# Tuning an antibody against a Moraxellaceae immunity protein

A tyrosine on a strand of the target offers a binder both an aromatic ring to lean on and a backbone to pair with. It belongs to an Immunity protein 40 domain-containing protein from Moraxellaceae, and the binder is an antibody Fv.

Target sequence: MPIELIQDFFVLCNDEKILILGGDIYEKLQDGQFVATYDNWYYEGYNFSESIEMANIYLNKLNEENLYVSFILNN

Starting Fv: VH: EVQLVQSGAEVKKPGESLKISCKGSGYTRNNGPVGWVRQMPGKGLEWMGIIKPYDGDTRYSPSFQGQVTISADKSITTAYLQWSSLKASDTAMYYCARNDPLGYFAYWGQGTLVTVSS VL: DIVMTQTPLSSPVTLGQPASISCRSSQSLRRRSGYNGLSWLQQRPGQPPRLLIYDASDRASGVPDRFSGSGAGTDFTLKISRVEAEDVGVYYCMQKYRLPRTFGGGTKVEIK

Structure prediction before any mutation:
Amino acid sequence: MPIELIQDFFVLCNDEKILILGGDIYEKLQDGQFVATYDNWYYEGYNFSESIEMANIYLNKLNEENLYVSFILNN
Amino acid sequence: EVQLVQSGAEVKKPGESLKISCKGSGYTRNNGPVGWVRQMPGKGLEWMGIIKPYDGDTRYSPSFQGQVTISADKSITTAYLQWSSLKASDTAMYYCARNDPLGYFAYWGQGTLVTVSS
Amino acid sequence: DIVMTQTPLSSPVTLGQPASISCRSSQSLRRRSGYNGLSWLQQRPGQPPRLLIYDASDRASGVPDRFSGSGAGTDFTLKISRVEAEDVGVYYCMQKYRLPRTFGGGTKVEIK
Repeated sequence: MPIELIQDFFVLCNDEKILILGGDIYEKLQDGQFVATYDNWYYEGYNFSESIEMANIYLNKLNEENLYVSFILNN
Repeated sequence: EVQLVQSGAEVKKPGESLKISCKGSGYTRNNGPVGWVRQMPGKGLEWMGIIKPYDGDTRYSPSFQGQVTISADKSITTAYLQWSSLKASDTAMYYCARNDPLGYFAYWGQGTLVTVSS
Repeated sequence: DIVMTQTPLSSPVTLGQPASISCRSSQSLRRRSGYNGLSWLQQRPGQPPRLLIYDASDRASGVPDRFSGSGAGTDFTLKISRVEAEDVGVYYCMQKYRLPRTFGGGTKVEIK
């Protein structure tokens, strides 16, 4: 998903009590190709709110329009 | 406390296969990617590649693509670095490193010395 | 690949005096947010590398405040304000801006 939409996704995760285990970052190049930039994070705990906070802290460091996130969720 | 324990030193001949290991402990989930770093005798550090625990996705430096295999066990508690046919130029110290939650190489194994000589 | 160039290759320093290590990347490591994908590692003799600095300037846990990092974009500096005997070793910069991750060539700090 585009990095600009993460706040809406975090609202959903909070409402549905979804544990975010981490995610992968992709960059969309000017030619439209997606590349794995290898910027990722992970969460080791069991608290939904903490997992969302960790994701938010990490992704705000990257705050760029050309970035896309693939989240890893707890099933 | 997060710890990475690597398998012991190896003395091998050219053409032999080898698989060395890096076992992690001290974390509640094994979500952190594990990377491998080569240090040739008297030389600097070289990033070889990384494996991601949640899907097993593996990425290699172009210099090492096709030269080694990075893998992990099903629980992703142990990562491996593997050669199908060793060369004398593979003589080096090999480190594993695990990302911290923010993606920095904060945890390092003690190293595995691999010596390849005839 | 992003090439990381360190200078000097060797830095003999009198005990208690400062040391300064430079790292230059072949392209900018700066994200739009101001984040720089640069780390500094210390490798003491006979030991594995140790994370010192992340995000160009933030000290890792347990790292003394005599170590400081600065810089942005393509030019980064690690400073040791007062070199101690335990600071002997090789220092590496590493970028995590793009794959493949790449290291600088290293700077050996030693007591003269």

Structures and effects alike are computed by a predictive model, not measured. Binder residues are marked heavy or light, and numbering runs sequentially along each chain, not by an antibody scheme. The target's tyrosine is Y42. Each mutant is made from, and compared with, the working design, initially the starting Fv.

## 1. Light K96M

What happens when a CDR-L3 lysine becomes methionine?

Light K96M increases predicted affinity and enters the working design. The lysine's salt bridge to target D39 gives way to a faint contact. Elsewhere, heavy K52 gains a hydrogen bond to target Y26 and heavy L102 settles against target M54, although some other contacts lapse. The salt bridge may not have repaid the cost of stripping water from the lysine.

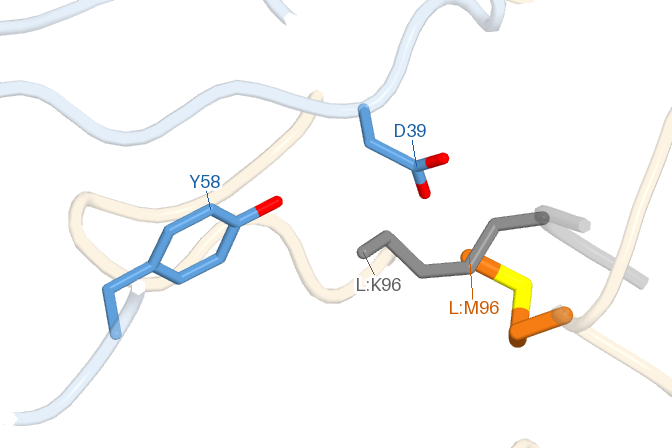
Light K96M, with the old side chain gray, the new one orange, and target D39 and Y58 blue. Here and below, any dashes link polar atoms that lie close in one sampled model; the text follows the consensus of the predictions, so the two can differ.

## 2. Heavy T28H + R59A

How does a larger CDR-H1 residue combine with a smaller one in CDR-H2?

Heavy T28H + R59A is predicted to be beneficial, and both mutations are kept. Histidine retains the backbone hydrogen bond to target E44 and replaces threonine's side-chain bond with packing. Alanine touches target Y38, as arginine did, so a long side chain seems unnecessary there. Neither mutation can be credited separately.

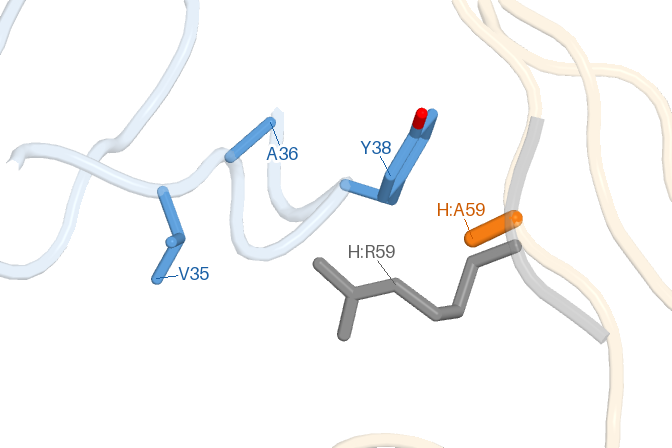
Heavy R59A beside target V35, A36 and Y38.

## 3. Light L99V

Does shortening a CDR-L3 leucine matter?

Light L99V is predicted to be neutral and is not kept. Leucine lies against target T37 and Y38, whereas valine reaches only Y38, which heavy P33 now also touches. The T37 contact appears dispensable.

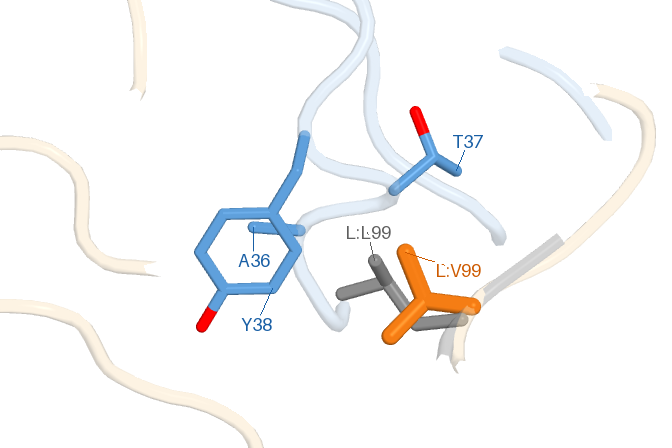
Light L99V with target A36, T37 and Y38.

## 4. Heavy N99S + light R30S

What do serines in CDR-H3 and CDR-L1 do?

Predicted affinity is lower with heavy N99S + light R30S, so the pair is dropped. Heavy S99 preserves the backbone hydrogen bond to target Y42 but loses asparagine's bond to target N40, probably for lack of reach. Light R30 only grazes target E64, and its replacement makes no lasting contact. This suggests the heavy mutation costs more, though it is not tested alone.

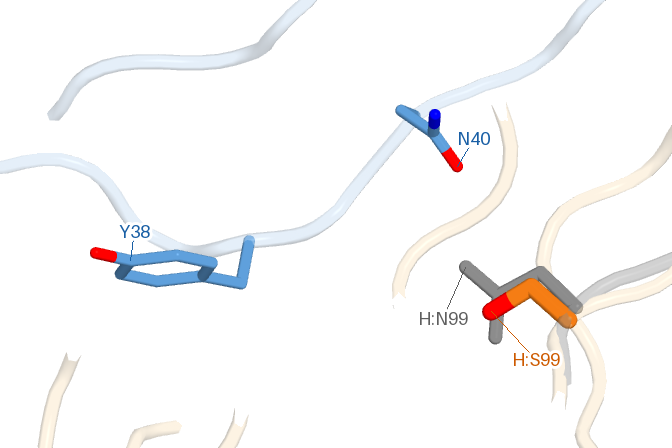
Heavy N99S near target Y38 and N40.

## 5. Heavy D100M + light Y97K

What follows from changing a marginal contact in each CDR3?

Heavy D100M + light Y97K has a strongly negative predicted effect and is discarded. Methionine brushes target Y42 just as aspartate does, while lysine loses tyrosine's faint contact with target E64. Nearby, heavy P101 loses its backbone pairing with target Y42, and heavy L102 moves from target M54 to Y58 and K61. A shift of CDR-H3 may therefore be responsible.

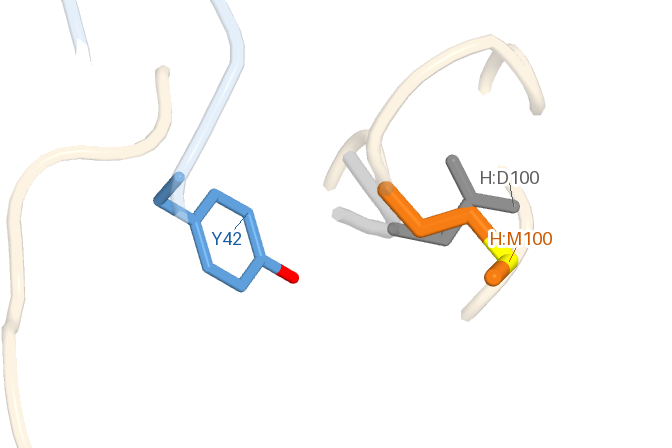
Heavy D100M beside target Y42.

## 6. Heavy R29E + D57R

How does the interface respond to charge reversals in CDR-H1 and CDR-H2?

Predicted affinity decreases sharply with heavy R29E + D57R, and neither is retained. Heavy R29 rests on target L21 and E44 and hydrogen-bonds to the target backbone from Y43 to G45. Glutamate cannot donate those bonds and scarcely meets E44, which may repel it. Heavy R57 keeps the contact with target Y38 and bonds to target Y26, while heavy K52 switches from Y26 to target D24. The lost CDR-H1 network is the likelier cause.

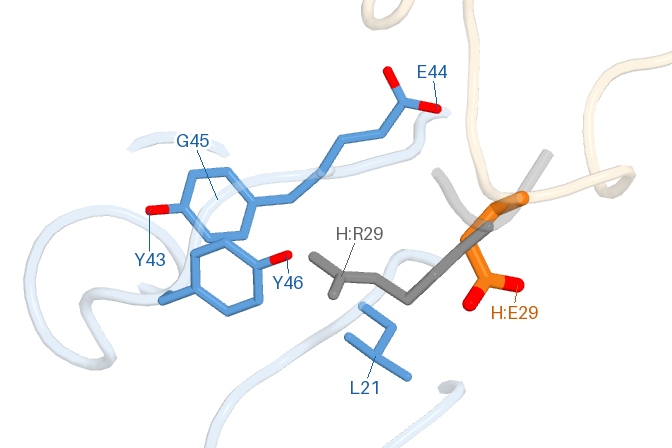
Heavy R29E with target L21 and Y43 through Y46.

## 7. Heavy Y54K

Can lysine stand in for a CDR-H2 tyrosine?

Heavy Y54K leaves predicted affinity about the same and is not adopted. Tyrosine touches and hydrogen-bonds to target D24, whereas lysine finds no stable partner. That bond seems to contribute little, unless a new contact between heavy P33 and target Y38 compensates.

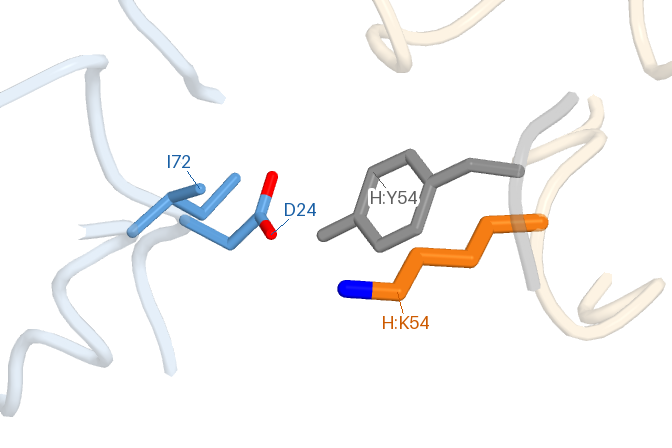
Heavy Y54K near target D24 and I72.

## 8. Heavy Y54R

What about arginine at the same position?

Heavy Y54R is also predicted to be neutral, so tyrosine stays. Arginine forms a salt bridge with target D24. A hydrogen bond, a salt bridge and no contact thus fare alike, perhaps because water satisfies D24 about as well.

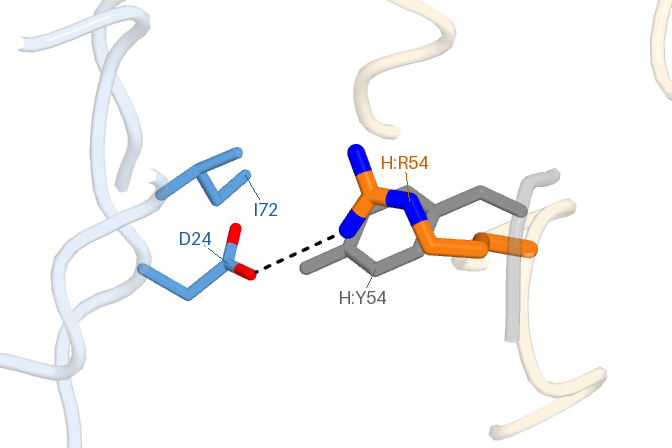
Heavy Y54R near target D24 and I72.

## 9. Heavy G32Q

What comes of giving a CDR-H1 glycine a polar side chain?

Predicted affinity is essentially unchanged by heavy G32Q, which is set aside. Glycine hardly reaches target N40 and Y42, while glutamine hydrogen-bonds to the first and leans on the second. The cost of ordering a flexible side chain may cancel those gains.

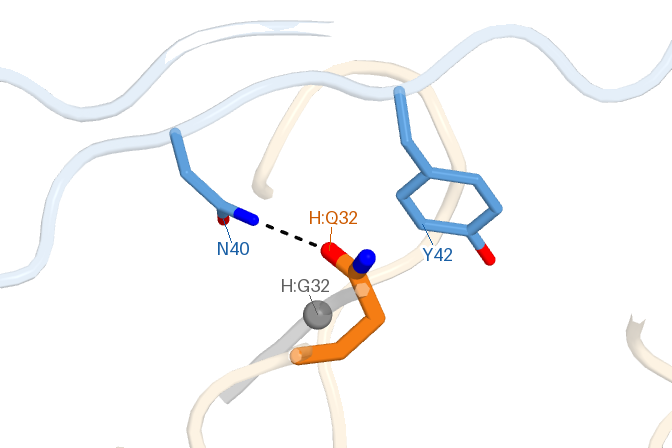
Heavy G32Q with target N40 and Y42.

## 10. Light R32S

What if a CDR-L1 arginine facing an acidic loop becomes serine?

The predicted effect of light R32S is neutral, and the working design stands. Arginine's packing against target E64 and E65 disappears, along with its salt bridge to E65. Serine keeps the backbone hydrogen bond to E64 and adds a bond to the backbone of target N63, which may make up the difference.

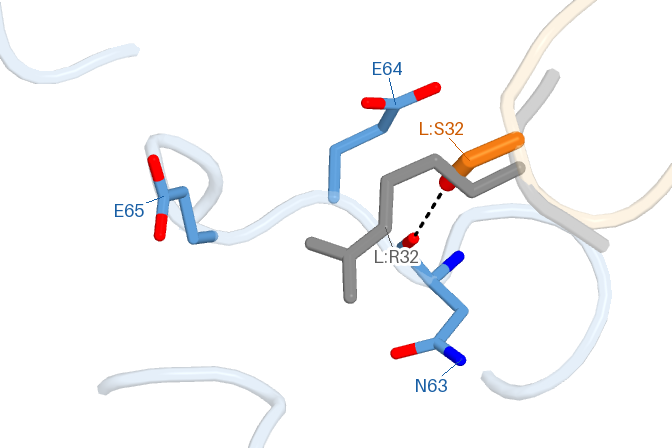
Light R32S beside target N63, E64 and E65.

## 11. Light Y35R

How does arginine compare with tyrosine in CDR-L1?

Light Y35R is predicted to be deleterious and is rejected. Both side chains lie against target K61, but arginine brings a positive charge close to the lysine's own. Repulsion is the probable explanation.

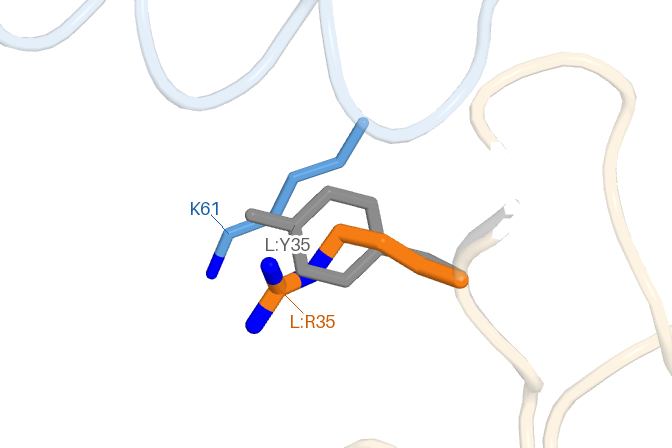
Light Y35R next to target K61.

## 12. Heavy G32E + light Y35K

What results from adding a charge to each CDR1?

Predicted affinity is far lower for heavy G32E + light Y35K, which is not carried forward. Its binding position is too uncertain for contacts to explain the result. Lysine might repel target K61, as suspected for arginine. Since glutamine is tolerated beside target N40 and Y42, any harm from glutamate would more plausibly reflect charge than size.

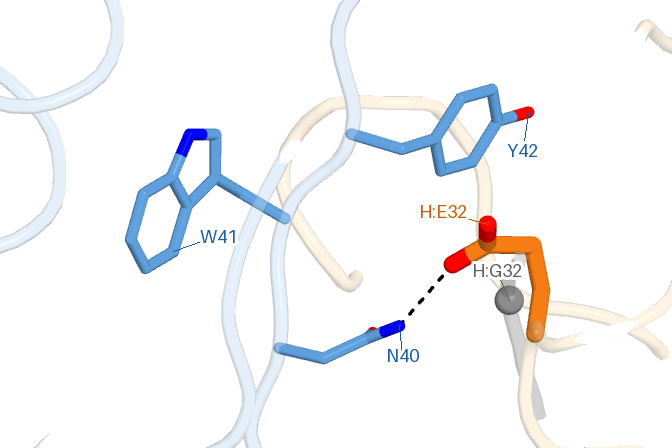
Heavy G32E with target N40, W41 and Y42.

## 13. Heavy D100Y

What does an aromatic ring do in place of this CDR-H3 aspartate?

Heavy D100Y greatly decreases predicted affinity, so aspartate remains. Tyrosine reaches target E44, where aspartate merely skims target Y42. However, heavy P101 stops packing against Y42, and heavy R29 loses its bond to the backbone of target Y43. Both mutants lacking heavy D100 disturb the neighbouring proline, suggesting that the aspartate supports the loop's shape.

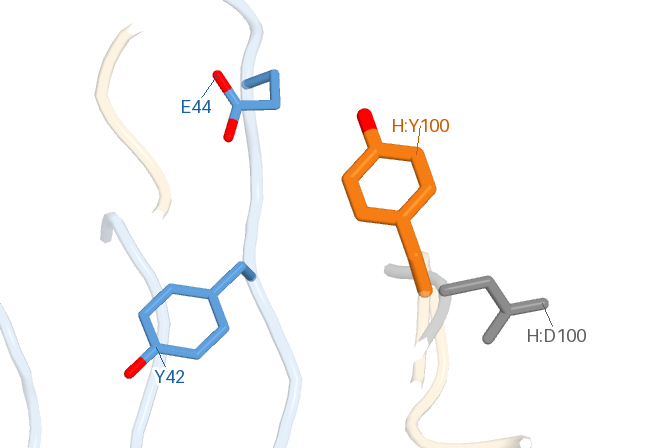
Heavy D100Y near target Y42 and E44.

## 14. Heavy R29H + P101L

How do histidine in CDR-H1 and leucine in CDR-H3 fare together?

Heavy R29H + P101L is predicted to be strongly deleterious and is dropped. Histidine still touches target L21 and E44 but lacks arginine's bonds to the target backbone from Y43 to G45. Leucine keeps proline's pairing and packing with target Y42 and reaches target M54, which heavy L102 gives up. Lost hydrogen bonds, lost proline rigidity or both could be responsible.

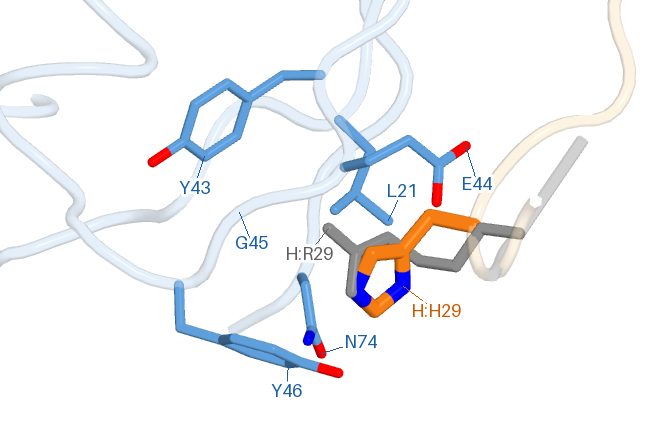
Heavy R29H with target L21, Y43 through Y46, and N74.

## 15. Heavy P33V

What happens when a CDR-H1 proline becomes valine?

Predicted affinity is higher with heavy P33V, which joins the working design. Both residues sit against target N40, so that contact does not explain the gain. Removing proline's ring may let the loop resettle: heavy H28 gains hydrogen bonds to target E44, while heavy R29 shifts from target L21 to Y42 and releases its bond to the backbone of E44.

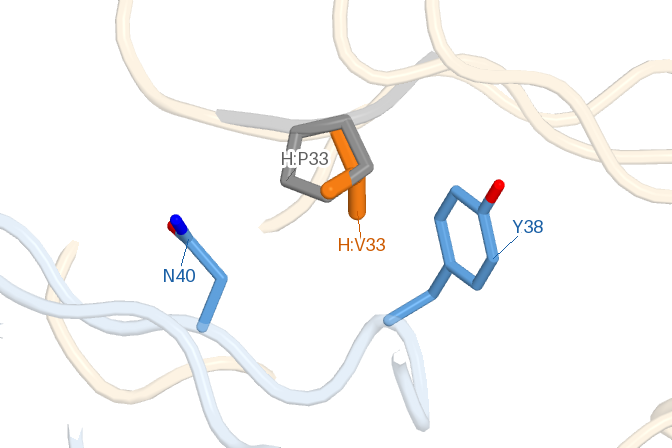
Heavy P33V beside target Y38 and N40.

## 16. Heavy N31D

Does turning a CDR-H1 amide into an acid matter?

Heavy N31D has a neutral predicted effect and is left out. The hydrogen bond to target N40 survives, as it uses the binder's backbone, while side-chain packing moves from target I72 to Y42 in an apparently even trade.

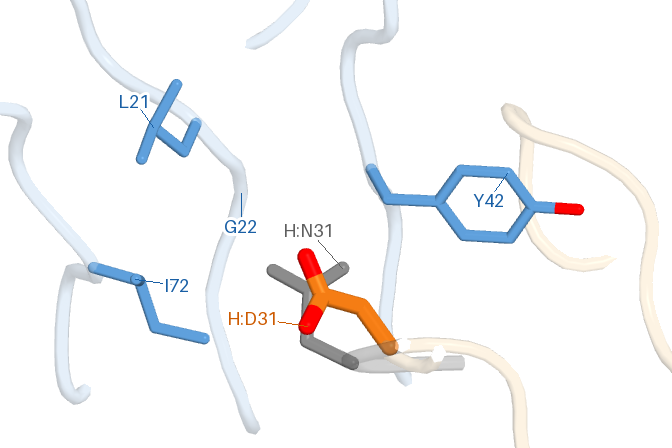
Heavy N31D with target L21, G22, Y42 and I72.

## What the target wants

The best design carries heavy T28H + P33V + R59A and light K96M. Its modelled interface is confident, and its predicted affinity is far higher than that of the starting Fv.

Its sequence: VH: EVQLVQSGAEVKKPGESLKISCKGSGYHRNNGVVGWVRQMPGKGLEWMGIIKPYDGDTAYSPSFQGQVTISADKSITTAYLQWSSLKASDTAMYYCARNDPLGYFAYWGQGTLVTVSS VL: DIVMTQTPLSSPVTLGQPASISCRSSQSLRRRSGYNGLSWLQQRPGQPPRLLIYDASDRASGVPDRFSGSGAGTDFTLKISRVEAEDVGVYYCMQMYRLPRTFGGGTKVEIK

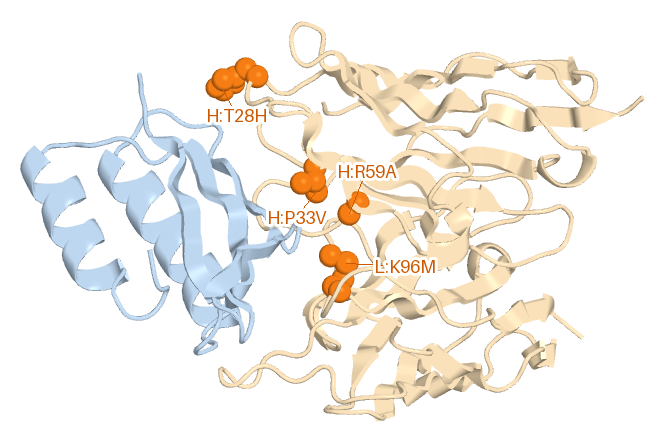
The final complex, with the target pale blue, the binder pale orange and side chains that differ from the start as orange spheres.

The predictions favor a heavy chain that grips the target from N40 to G45. That means a long hydrogen-bond donor at heavy R29, an amide at heavy N99, and heavy D100 and P101 retained where CDR-H3 pairs with target Y42. Of these, only D100 is tested alone. Valine is preferred to proline at heavy 33, and heavy H28 and A59 are favored as a pair, against target E44 and Y38 respectively.

On the light chain, the predictions favor uncharged side chains at two positions: methionine at 96 near target D39, and tyrosine at 35 against target K61. Heavy 31, 32 and 54 and light 32 and 99 tolerate the single mutations tried.

The predictions argue against placing a positive charge beside target K61, disturbing CDR-H3, or giving up the arginine's bonds to the target backbone. They also give no reason to assume that an extra salt bridge will help.